The surface covered by the nanobody lay on a thioredoxin domain-containing protein from Nocardioidaceae. It was built largely from loops and helical segments, and it combined hydrophobic side chains with exposed backbone groups available for hydrogen bonding.

Target sequence: MSRPGLRGAFLTALLVASLTACTSDDGGGFDVRPPDVQVDTPELRRVKARIGMEDCEPGTGQPVEGGLPELTLPCLGGGPEVELSSLRGPLVINLWQAFCEPCRDEMPVLEEFHQQYADRVRIVGVDFNDVNPEGAMALAEETGATYPSVADPGGELMGESTFAVARRGLPAFVFVDADGVVVGQDSGGVESMDELKGLVAEHLGVDL

Starting nanobody sequence: EVQLVESGGGLVQAGGSLRLSCVASGIALGDYWLAWYRQPPGNERDWVATIFYVYTFYADSVKGRFTVSRDNAKNTLYLQMNSLEPEDTATYYCWDMFRNIWGQGTLVTVSS

In silico complex, binder last:
């Protein structure tokens, strides 16, 4: 990798270092280049307003151990950005995208939960690894989803252990407690309000 | 026009190995989310392995036995399957999640 130092006093030492560099020895984290996708356009704002999808609420917390990653994501269809590590629960994060048929099937259940229990347990969607924000808004309209979503079109969350469930596909849930700690992950879709309330009780300890 | 085509399936005895290929045409696979799934006979499609940029992830049932890799110059996704078990019998599919495109599948049968 490095050849500029070959003029220096290290010509003979270079061979030893090169024998040890066969692994992914990058010092950085999950290093991806997100696609150039605009999730906040005038057209998307008009659709968001028409369906009544809520704007994202920025959190006020600081990063915590075992909490959500330090990653700022745009609000789908416009609104404030969200620094994920600032969010506090009780919170259900739902990863979805435009082409996810099981996501379509569960979203009405999530919306019913949102309408009944948002003052106790909030839902925040993540439009995950989705380069089709127009299709995502169409799905939200079709299913009646009004809870807010952030967008992660590059799928940056896939590298985070707190979102490891996403590596299997969608839909996926991540549960965040009042202290901002990720306390659970689950894959697969819910088919009923009772099933969703069961997951909430299991992971967040909140009986609804 | 745009296709993912799997190959390399077949009949193999337990303990054997196979290498599956998924060749893309009409698109470049790129560095986005690519995955292998499998559908055992009479069952739902199950996740096997994901490659996302340089990172790889595996289902617990295949970890240590299967390896996913990609060769962008050949526009091909691979699944190296070692130490095969009868429970690995399934139709294997490649998936480009970014474009939501599936291949047609290739059948792997592992006999005891």
């Amino acid at each position: 990798m490095s050849r500029p130092g070959l003029r220096g006093a290290f010509l003979t030492a270079l061979l030893v270092a090169s024998l040890t560099a066969c692994t992914s020895d990058d010092g950085g984290g999950f290093d991806v280049r997100p696609p150039d996708v605009q999730v906040d356009t005038p057209e998307l704002r008009r659709v968001k307003a028409r369906i009544g999808m809520e704007d994202c609420e920025p959190g006020t917390g600081q990063p915590v151990e075992g909490g959500l990653p330090e990653l700022t994501l745009p609000c789908l269809g416009g609104g404030p950005e969200v620094e994920l590590s600032s969010l506090r629960g009780p919170l259900v994060i739902n990863l979805w995208q435009a082409f996810c048929e099981p996501c379509r099937d569960e979203m009405p259940v999530l919306e019913e939960f949102h309408q009944q229990y948002a003052d106790r347990v909030r839902i925040v969607g993540v439009d995950f690894n989705d380069v089709n924000p127009e299709g995502a808004m169409a799905l939200a309209e079709e299913t009646g989803a009004t809870y807010p979503s952030v967008a992660d079109p590059g799928g940056e969350l896939m590298g985070e252990s707190t979102f490891a469930v996403a590596r299997r596909g969608l839909p996926a849930f991540v549960f965040v407690d009042a202290d901002g700690v990720v306390v659970g992950q689950d894959s697969g879709g819910v088919e009923s309000m009772d099933e969703l309330k069961g997951l909430v009780a299991e992971h967040l300890g909140v009986d609804l | 026009e745009v296709q993912l085509v799997e190959s390399g399936g077949g009949l193999v005895q337990a303990g054997g190995s196979l290498r599956l290929s998924c060749v893309a045409s009409g698109i470049a696979l790129g560095d986005y989310w690519l995955a292998w799934y499998r559908q055992p006979p009479g069952n739902e499609r199950d996740w096997v392995a994901t490659i996302f940029y340089v990172y790889t992830f595996y289902a617990d049932s295949v970890k240590g036995r299967f390896t996913v890799s990609r060769d962008n110059a050949k526009n091909t996704l691979y699944l190296q399957m070692n130490s095969l078990e009868p429970e690995d019998t399934a139709t294997y599919y490649c998936w480009d999640m970014f474009r939501n495109i599936w291949g047609q599948g290739t059948l792997v049968t592992v006999s005891s």

All structures and changes in binding were computed, and none was checked by experiment.

In the starting model, the binder's CDR1 residue Trp33 rested against target Phe128, Asn129, Met158 and Gly169. Phe52, Tyr55 and Phe57 of CDR2 covered the area around target Phe30 and Met158, and Met97 of CDR3 met target Leu170. Framework residues Tyr37, Trp47 and Thr50 engaged target Arg167 and Arg168. Each candidate was made from the best design so far, called the parent sequence, and compared with it.

## Candidate 1: Y32V+Y53Q

The binder was altered by Y32V+Y53Q. Its Tyr32, in CDR1, had no lasting contact with the target, and Tyr53, in CDR2, only grazed target Val32 and Gly154. The predicted grip was tightened, and both substitutions were carried forward.

Gln53 packed against target Val32, while the binder's own Val32 remained unengaged. A slimmer, flexible side chain may have fitted better at position 53, although neither substitution was tested alone.

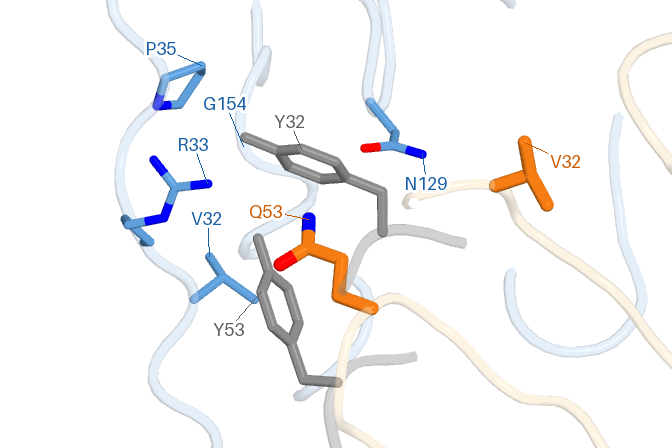
Y32V+Y53Q is shown with target Val32, Arg33 and Gly154, with old side chains in gray, new ones in orange and target residues in blue. Here and below, any dashes link polar atoms that lie close in one sampled model; the discussion ignores those that don't recur across predictions.

## Candidate 2: F52Y

F52Y added a hydroxyl to a CDR2 ring that lay against target Phe30, Asn129, Gly155 and Met158. The modeled complex suggested looser binding, so the parent sequence was retained.

Tyr52 touched only target Val32. A hydroxyl needs both room and a polar partner, and in these surroundings it apparently displaced the ring without earning a hydrogen bond.

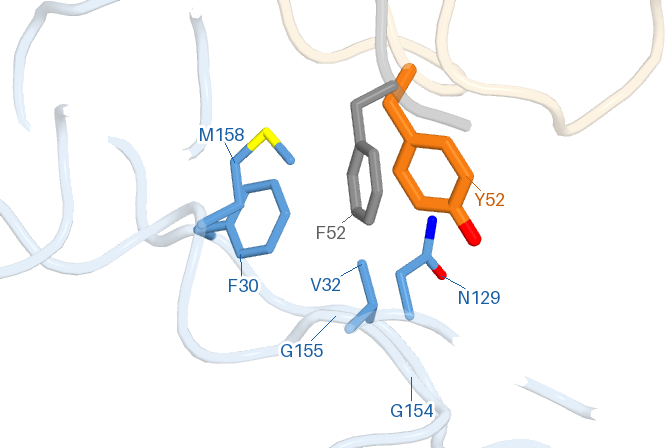
F52Y is shown with target Phe30, Val32, Asn129 and Met158.

## Candidate 3: W33F+F52Y

W33F+F52Y paired the same substitution with a smaller ring in CDR1. Trp33 had contacted target Phe128, Met158, Ala166, Gly169 and Leu170, and Phe52 had the partners just described. The pair was a predicted improvement and became the parent sequence.

Phe33 lay against target Met158, Arg167, Arg168 and Gly169. Tyr52 packed against target Val32, Asn129 and Met158 and formed hydrogen bonds to Asn129 and the Gly154 backbone. Binder Gln53 also gained a hydrogen bond to the backbone of target Arg33. Since F52Y alone had been unfavorable, the smaller residue at position 33 probably let the tyrosine reach its polar partners. The value of a substitution could thus depend on its neighbors.

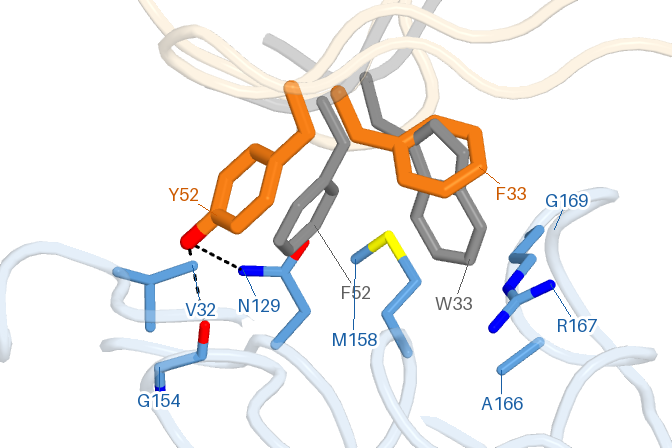
W33F+F52Y is shown with target Asn129, Gly154, Met158, Arg167 and Gly169.

## Candidate 4: Q53R+Y55K

Q53R+Y55K placed positive charges in CDR2. Gln53 had contacted target Val32 and Arg33, and Tyr55 had lain along target Phe30, Asp31 and Val32, each with a hydrogen bond to the backbone. When binding was evaluated, the pair was predicted to hurt it greatly.

No reliable binding arrangement emerged. Long, charged side chains may have been poor replacements along this loop, particularly near the positive target Arg33.

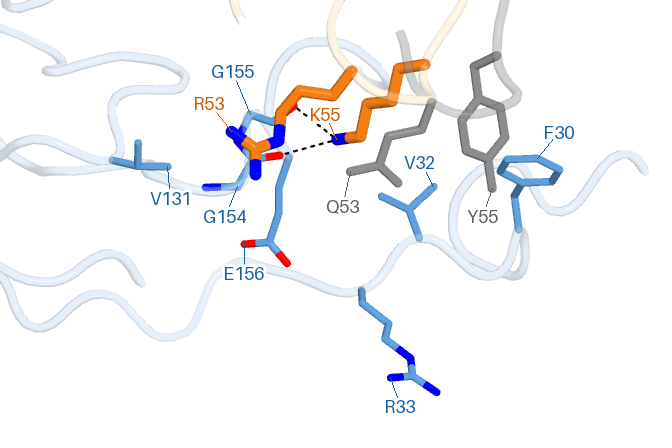
Q53R+Y55K is shown with target Phe30, Val32, Arg33 and Glu156.

## Candidate 5: Y55I+M97W

The binder was altered by Y55I+M97W, which replaced the tyrosine beside target Phe30 to Val32 and the CDR3 methionine touching target Asn129, Gly169 and Leu170. Its predicted grip was greatly loosened.

The nanobody could not be placed with confidence. Loss of the flat ring at position 55 or crowding by a rigid indole at position 97 could have been responsible.

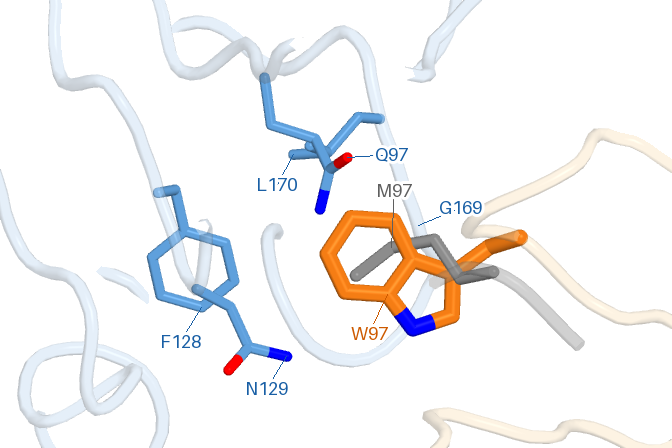
M97W is shown with target Phe128, Asn129, Gly169 and Leu170.

## Candidate 6: F98N

F98N exchanged a CDR3 phenylalanine, which rested on target Val131, for a small amide. The modeled complex suggested tighter binding, and the substitution joined the parent sequence.

Asn98 formed a hydrogen bond to the backbone of target Asn129, and its neighbor Met97 gained contact with target Phe128. A short polar side chain seemed to suit this exposed backbone better than a bulky ring did.

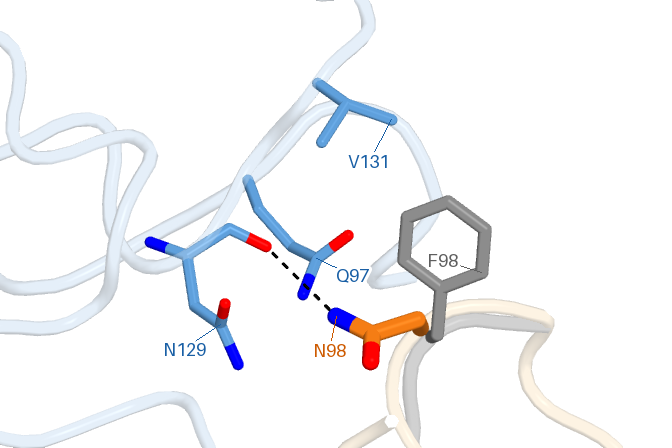
F98N is shown with target Gln97, Asn129 and Val131.

## Candidate 7: D31E+Y55F

D31E+Y55F lengthened an acidic side chain and removed a hydroxyl. Binder Asp31, in CDR1, had formed a salt bridge with target Arg33, while Tyr55 had by now been hydrogen bonding to the backbone of target Gly29 and Asp31. The prediction was a large regression from the parent sequence.

Neither new residue kept a stable contact. Binder Phe33 also lost target Gly169, and binder Asn100 lost its hydrogen bond to the backbone of target Phe99. Chemically conservative as they were, one or both substitutions probably disturbed a precise polar geometry.

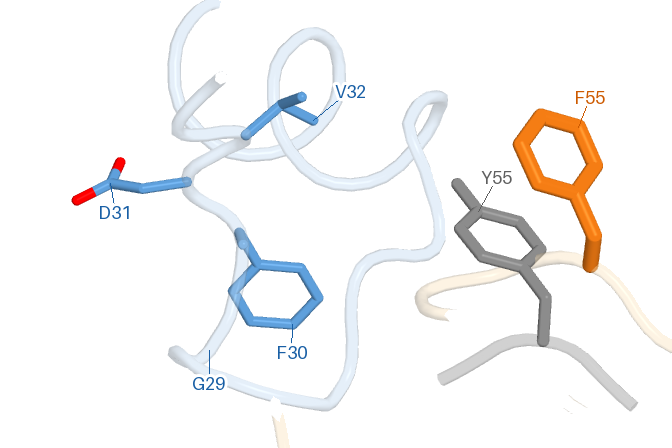
Y55F is shown with target Gly29, Phe30, Asp31 and Val32.

## Candidate 8: Y52G+N100R

Y52G+N100R removed the tyrosine lodged among target Val32, Asn129, Gly154 and Met158, and replaced the CDR3 asparagine that engaged target Phe99. On evaluation, the pair hurt predicted binding.

The nanobody adopted a different pose, with Gly52 only brushing target Asn129. Arg100 lay against target Pro102 and formed hydrogen bonds to Ser187 and the Leu170 backbone. These new contacts apparently did not repay what had been lost.

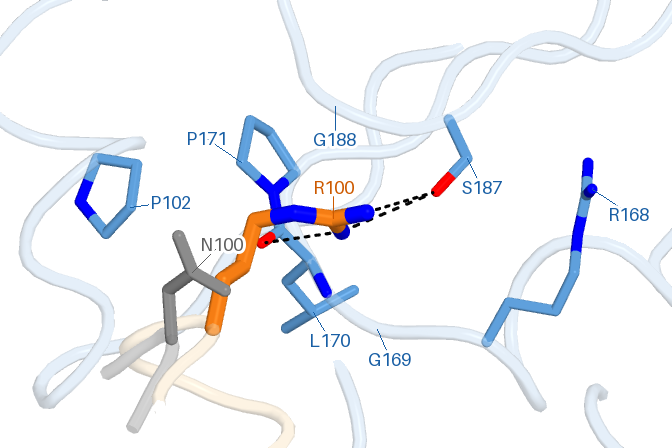
N100R is shown with target Pro102, Leu170 and Ser187, with the old binder laid onto the new pose.

## Candidate 9: Y52F+F57G

The binder was altered by Y52F+F57G. Tyr52 had been hydrogen bonded to target Asn129 and Gly154, and Phe57 had bridged target Phe30, Met158 and Arg167. The computed grip became much looser.

The model settled on no dependable pose. Glycine probably left a hydrophobic patch uncovered and made CDR2 more flexible, but its effect could not be separated from that of the missing hydroxyl.

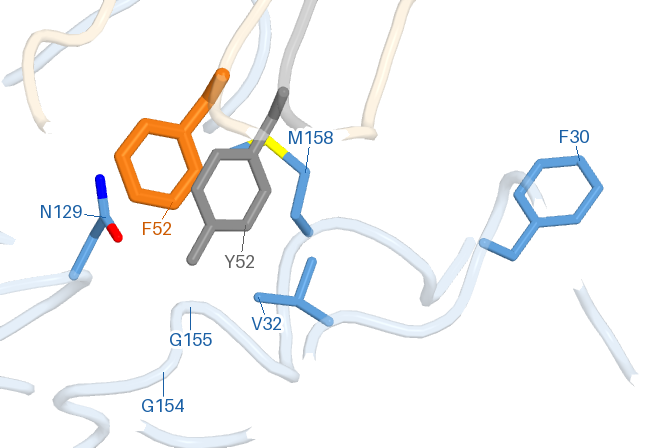
Y52F is shown with target Val32, Asn129, Gly154 and Met158.

## Candidate 10: Y52G

Y52G alone deleted the side chain that joined CDR2 to target Val32, Asn129, Gly154 and Met158. The modeled complex suggested far looser binding than for the parent sequence.

The pose changed, and Gly52 made only glancing contact with target Asn129 and Met158, which implied that Tyr52 served as an anchor. The milder loss in candidate 8 suggested that Arg100 had partly compensated there.

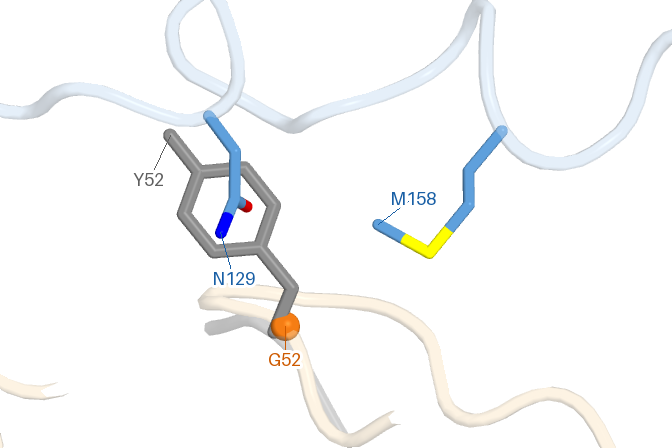
Y52G is shown with target Asn129 and Met158, with the old binder laid onto the new pose.

## Candidate 11: Y52V

Y52V put a short, branched side chain in place of the ring that reached target Asn129 and Gly154. This candidate was a large predicted regression.

Val52 touched target Phe30 and Met158 but made no hydrogen bond to the target. Elsewhere, binder Phe33 traded target Arg167 and Gly169 for Asn129, and binder Met97 lost target Phe128, although binder Trp47 and Tyr55 gained contacts. Hydrophobic character alone seemed unable to replace the reach and polarity of tyrosine.

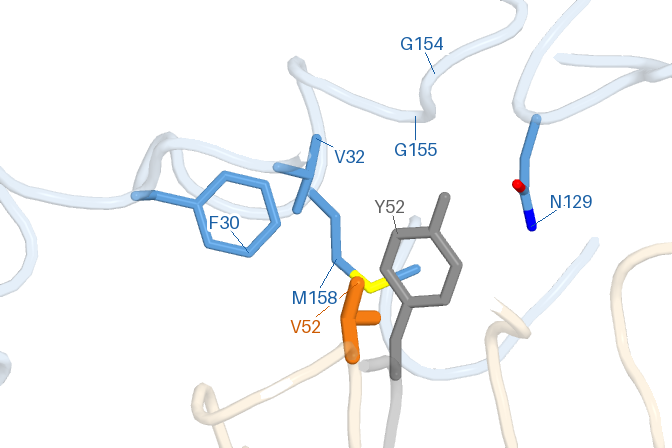
Y52V is shown with target Phe30, Asn129, Gly154 and Met158.

## Candidate 12: F33Q+Y55K

F33Q+Y55K exchanged aromatic rings for flexible polar side chains. Phe33 had covered target Met158, Arg167 and Gly169, and Tyr55 had followed the target loop from Gly29 to Val32. Evaluation predicted that the pair hurt binding severely.

No trustworthy pose was found, so contacts could not explain the result. Loss of aromatic packing at either site was a plausible cause.

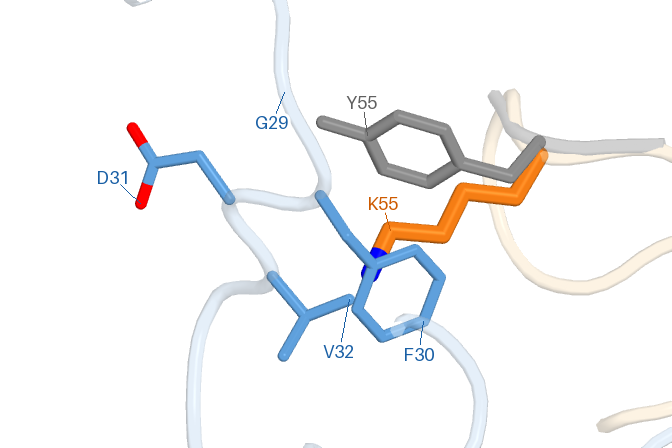
Y55K is shown with target Gly29 to Val32, with the variant laid onto the earlier design's pose.

## Candidate 13: Q53M+F57L

The binder was altered in CDR2 by Q53M+F57L. Gln53 had been hydrogen bonded to the backbone of target Arg33, and Phe57 had rested on target Phe30, Met158 and Arg167. The expected grip was greatly weakened.

The placement of the nanobody was again uncertain. Methionine lacked the amide of glutamine and leucine lacked the broad face of phenylalanine, and either difference might have mattered.

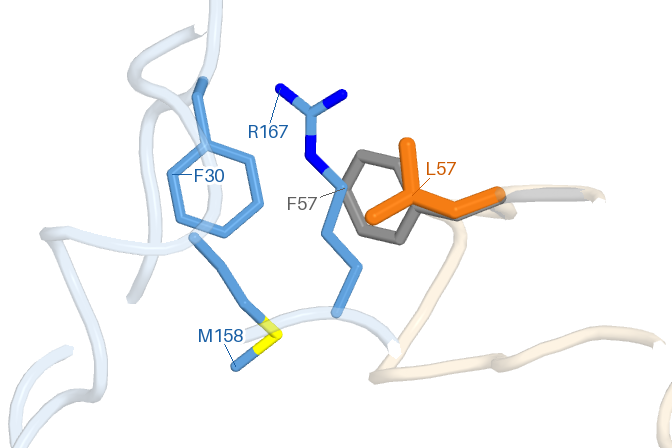
F57L is shown with target Phe30, Met158 and Arg167, with the variant laid onto the earlier design's pose.

## Candidate 14: Y52L+M97R

Y52L+M97R changed residues that both adjoined target Asn129. Tyr52 had also contacted target Val32, Gly154 and Met158, and Met97 had contacted target Phe128, Gly169 and Leu170. Modeling suggested far looser binding.

No well-defined complex resulted. The leucine side chain could not form hydrogen bonds, and arginine brought a charge to a largely nonpolar site, so both may have contributed.

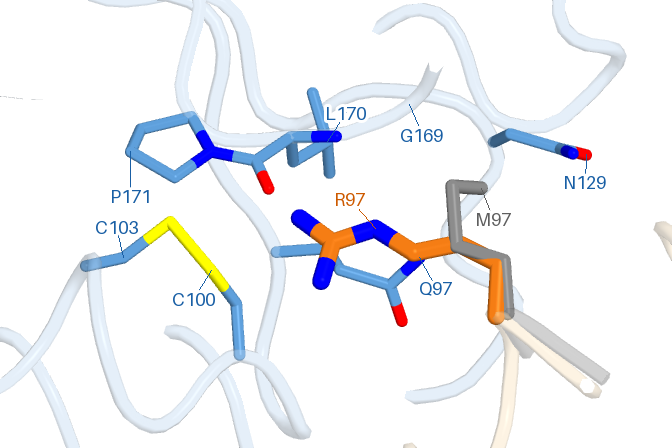
M97R is shown with target Asn129, Gly169 and Leu170, with the variant laid onto the earlier design's pose.

## Candidate 15: Q53F+Y55N

Q53F+Y55N replaced the CDR2 residues that packed along target Gly29 to Arg33 and bonded to its backbone. The prediction was a regression from the parent sequence.

Phe53 contacted target Asp31 and Arg33 without the former hydrogen bond. Asn55 kept contact with target Phe30 and Asp31, including the bond to the Asp31 backbone, but lost Gly29 and Val32. Binder Val54 gained contact with target Asp31. This partial hold on the loop may explain why the loss was smaller than for the other candidates altered at position 55.

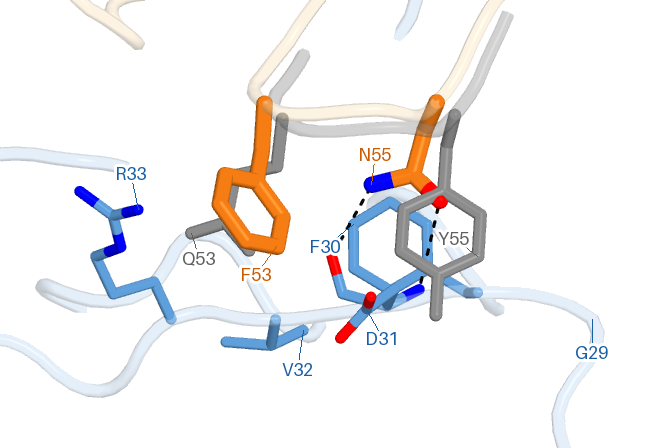
Q53F+Y55N is shown with target Gly29, Phe30, Asp31, Val32 and Arg33.

## The resulting design

The best design was candidate 6, which carried Y32V+W33F+F52Y+Y53Q+F98N. It was predicted to bind far better than the starting nanobody, and its interface was modeled with confidence.

Final sequence: EVQLVESGGGLVQAGGSLRLSCVASGIALGDVFLAWYRQPPGNERDWVATIYQVYTFYADSVKGRFTVSRDNAKNTLYLQMNSLEPEDTATYYCWDMNRNIWGQGTLVTVSS

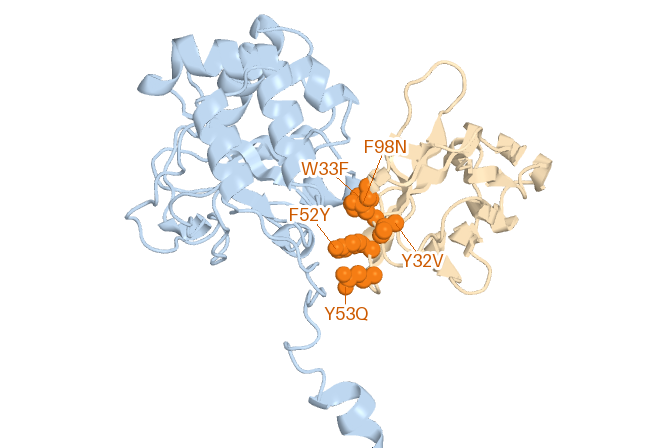
The final complex is shown with the target in pale blue, the binder in pale orange and the side chains that differ from the start as orange spheres.

At the center of the interface, the predictions favored binder Tyr52 together with Phe33. Both rings met target Met158, and the tyrosine bonded to target Asn129 and Gly154. Along the target loop from Gly29 to Arg33, they favored glutamine at binder position 53 and tyrosine at 55 for packing and backbone hydrogen bonds, with aspartate at 31 for the salt bridge. Hydrophobic patches were served by an aromatic ring at binder position 57 and a flexible, nonpolar methionine at 97, while a small amide at 98 suited the backbone of target Asn129. Framework Tyr37, Trp47 and Thr50 held target Arg167 and Arg168 but were never varied.

The predictions disfavored small or aliphatic residues at binder position 52, as well as Tyr52 alongside Trp33. Every candidate that replaced Tyr55, Phe57 or Met97, or added a positive charge, also fared worse, although that evidence came only from paired substitutions. Overall, the models favored a binder that laid closely fitting aromatic rings around target Phe30 and Met158 and supplied hydrogen bonds to the exposed backbone nearby.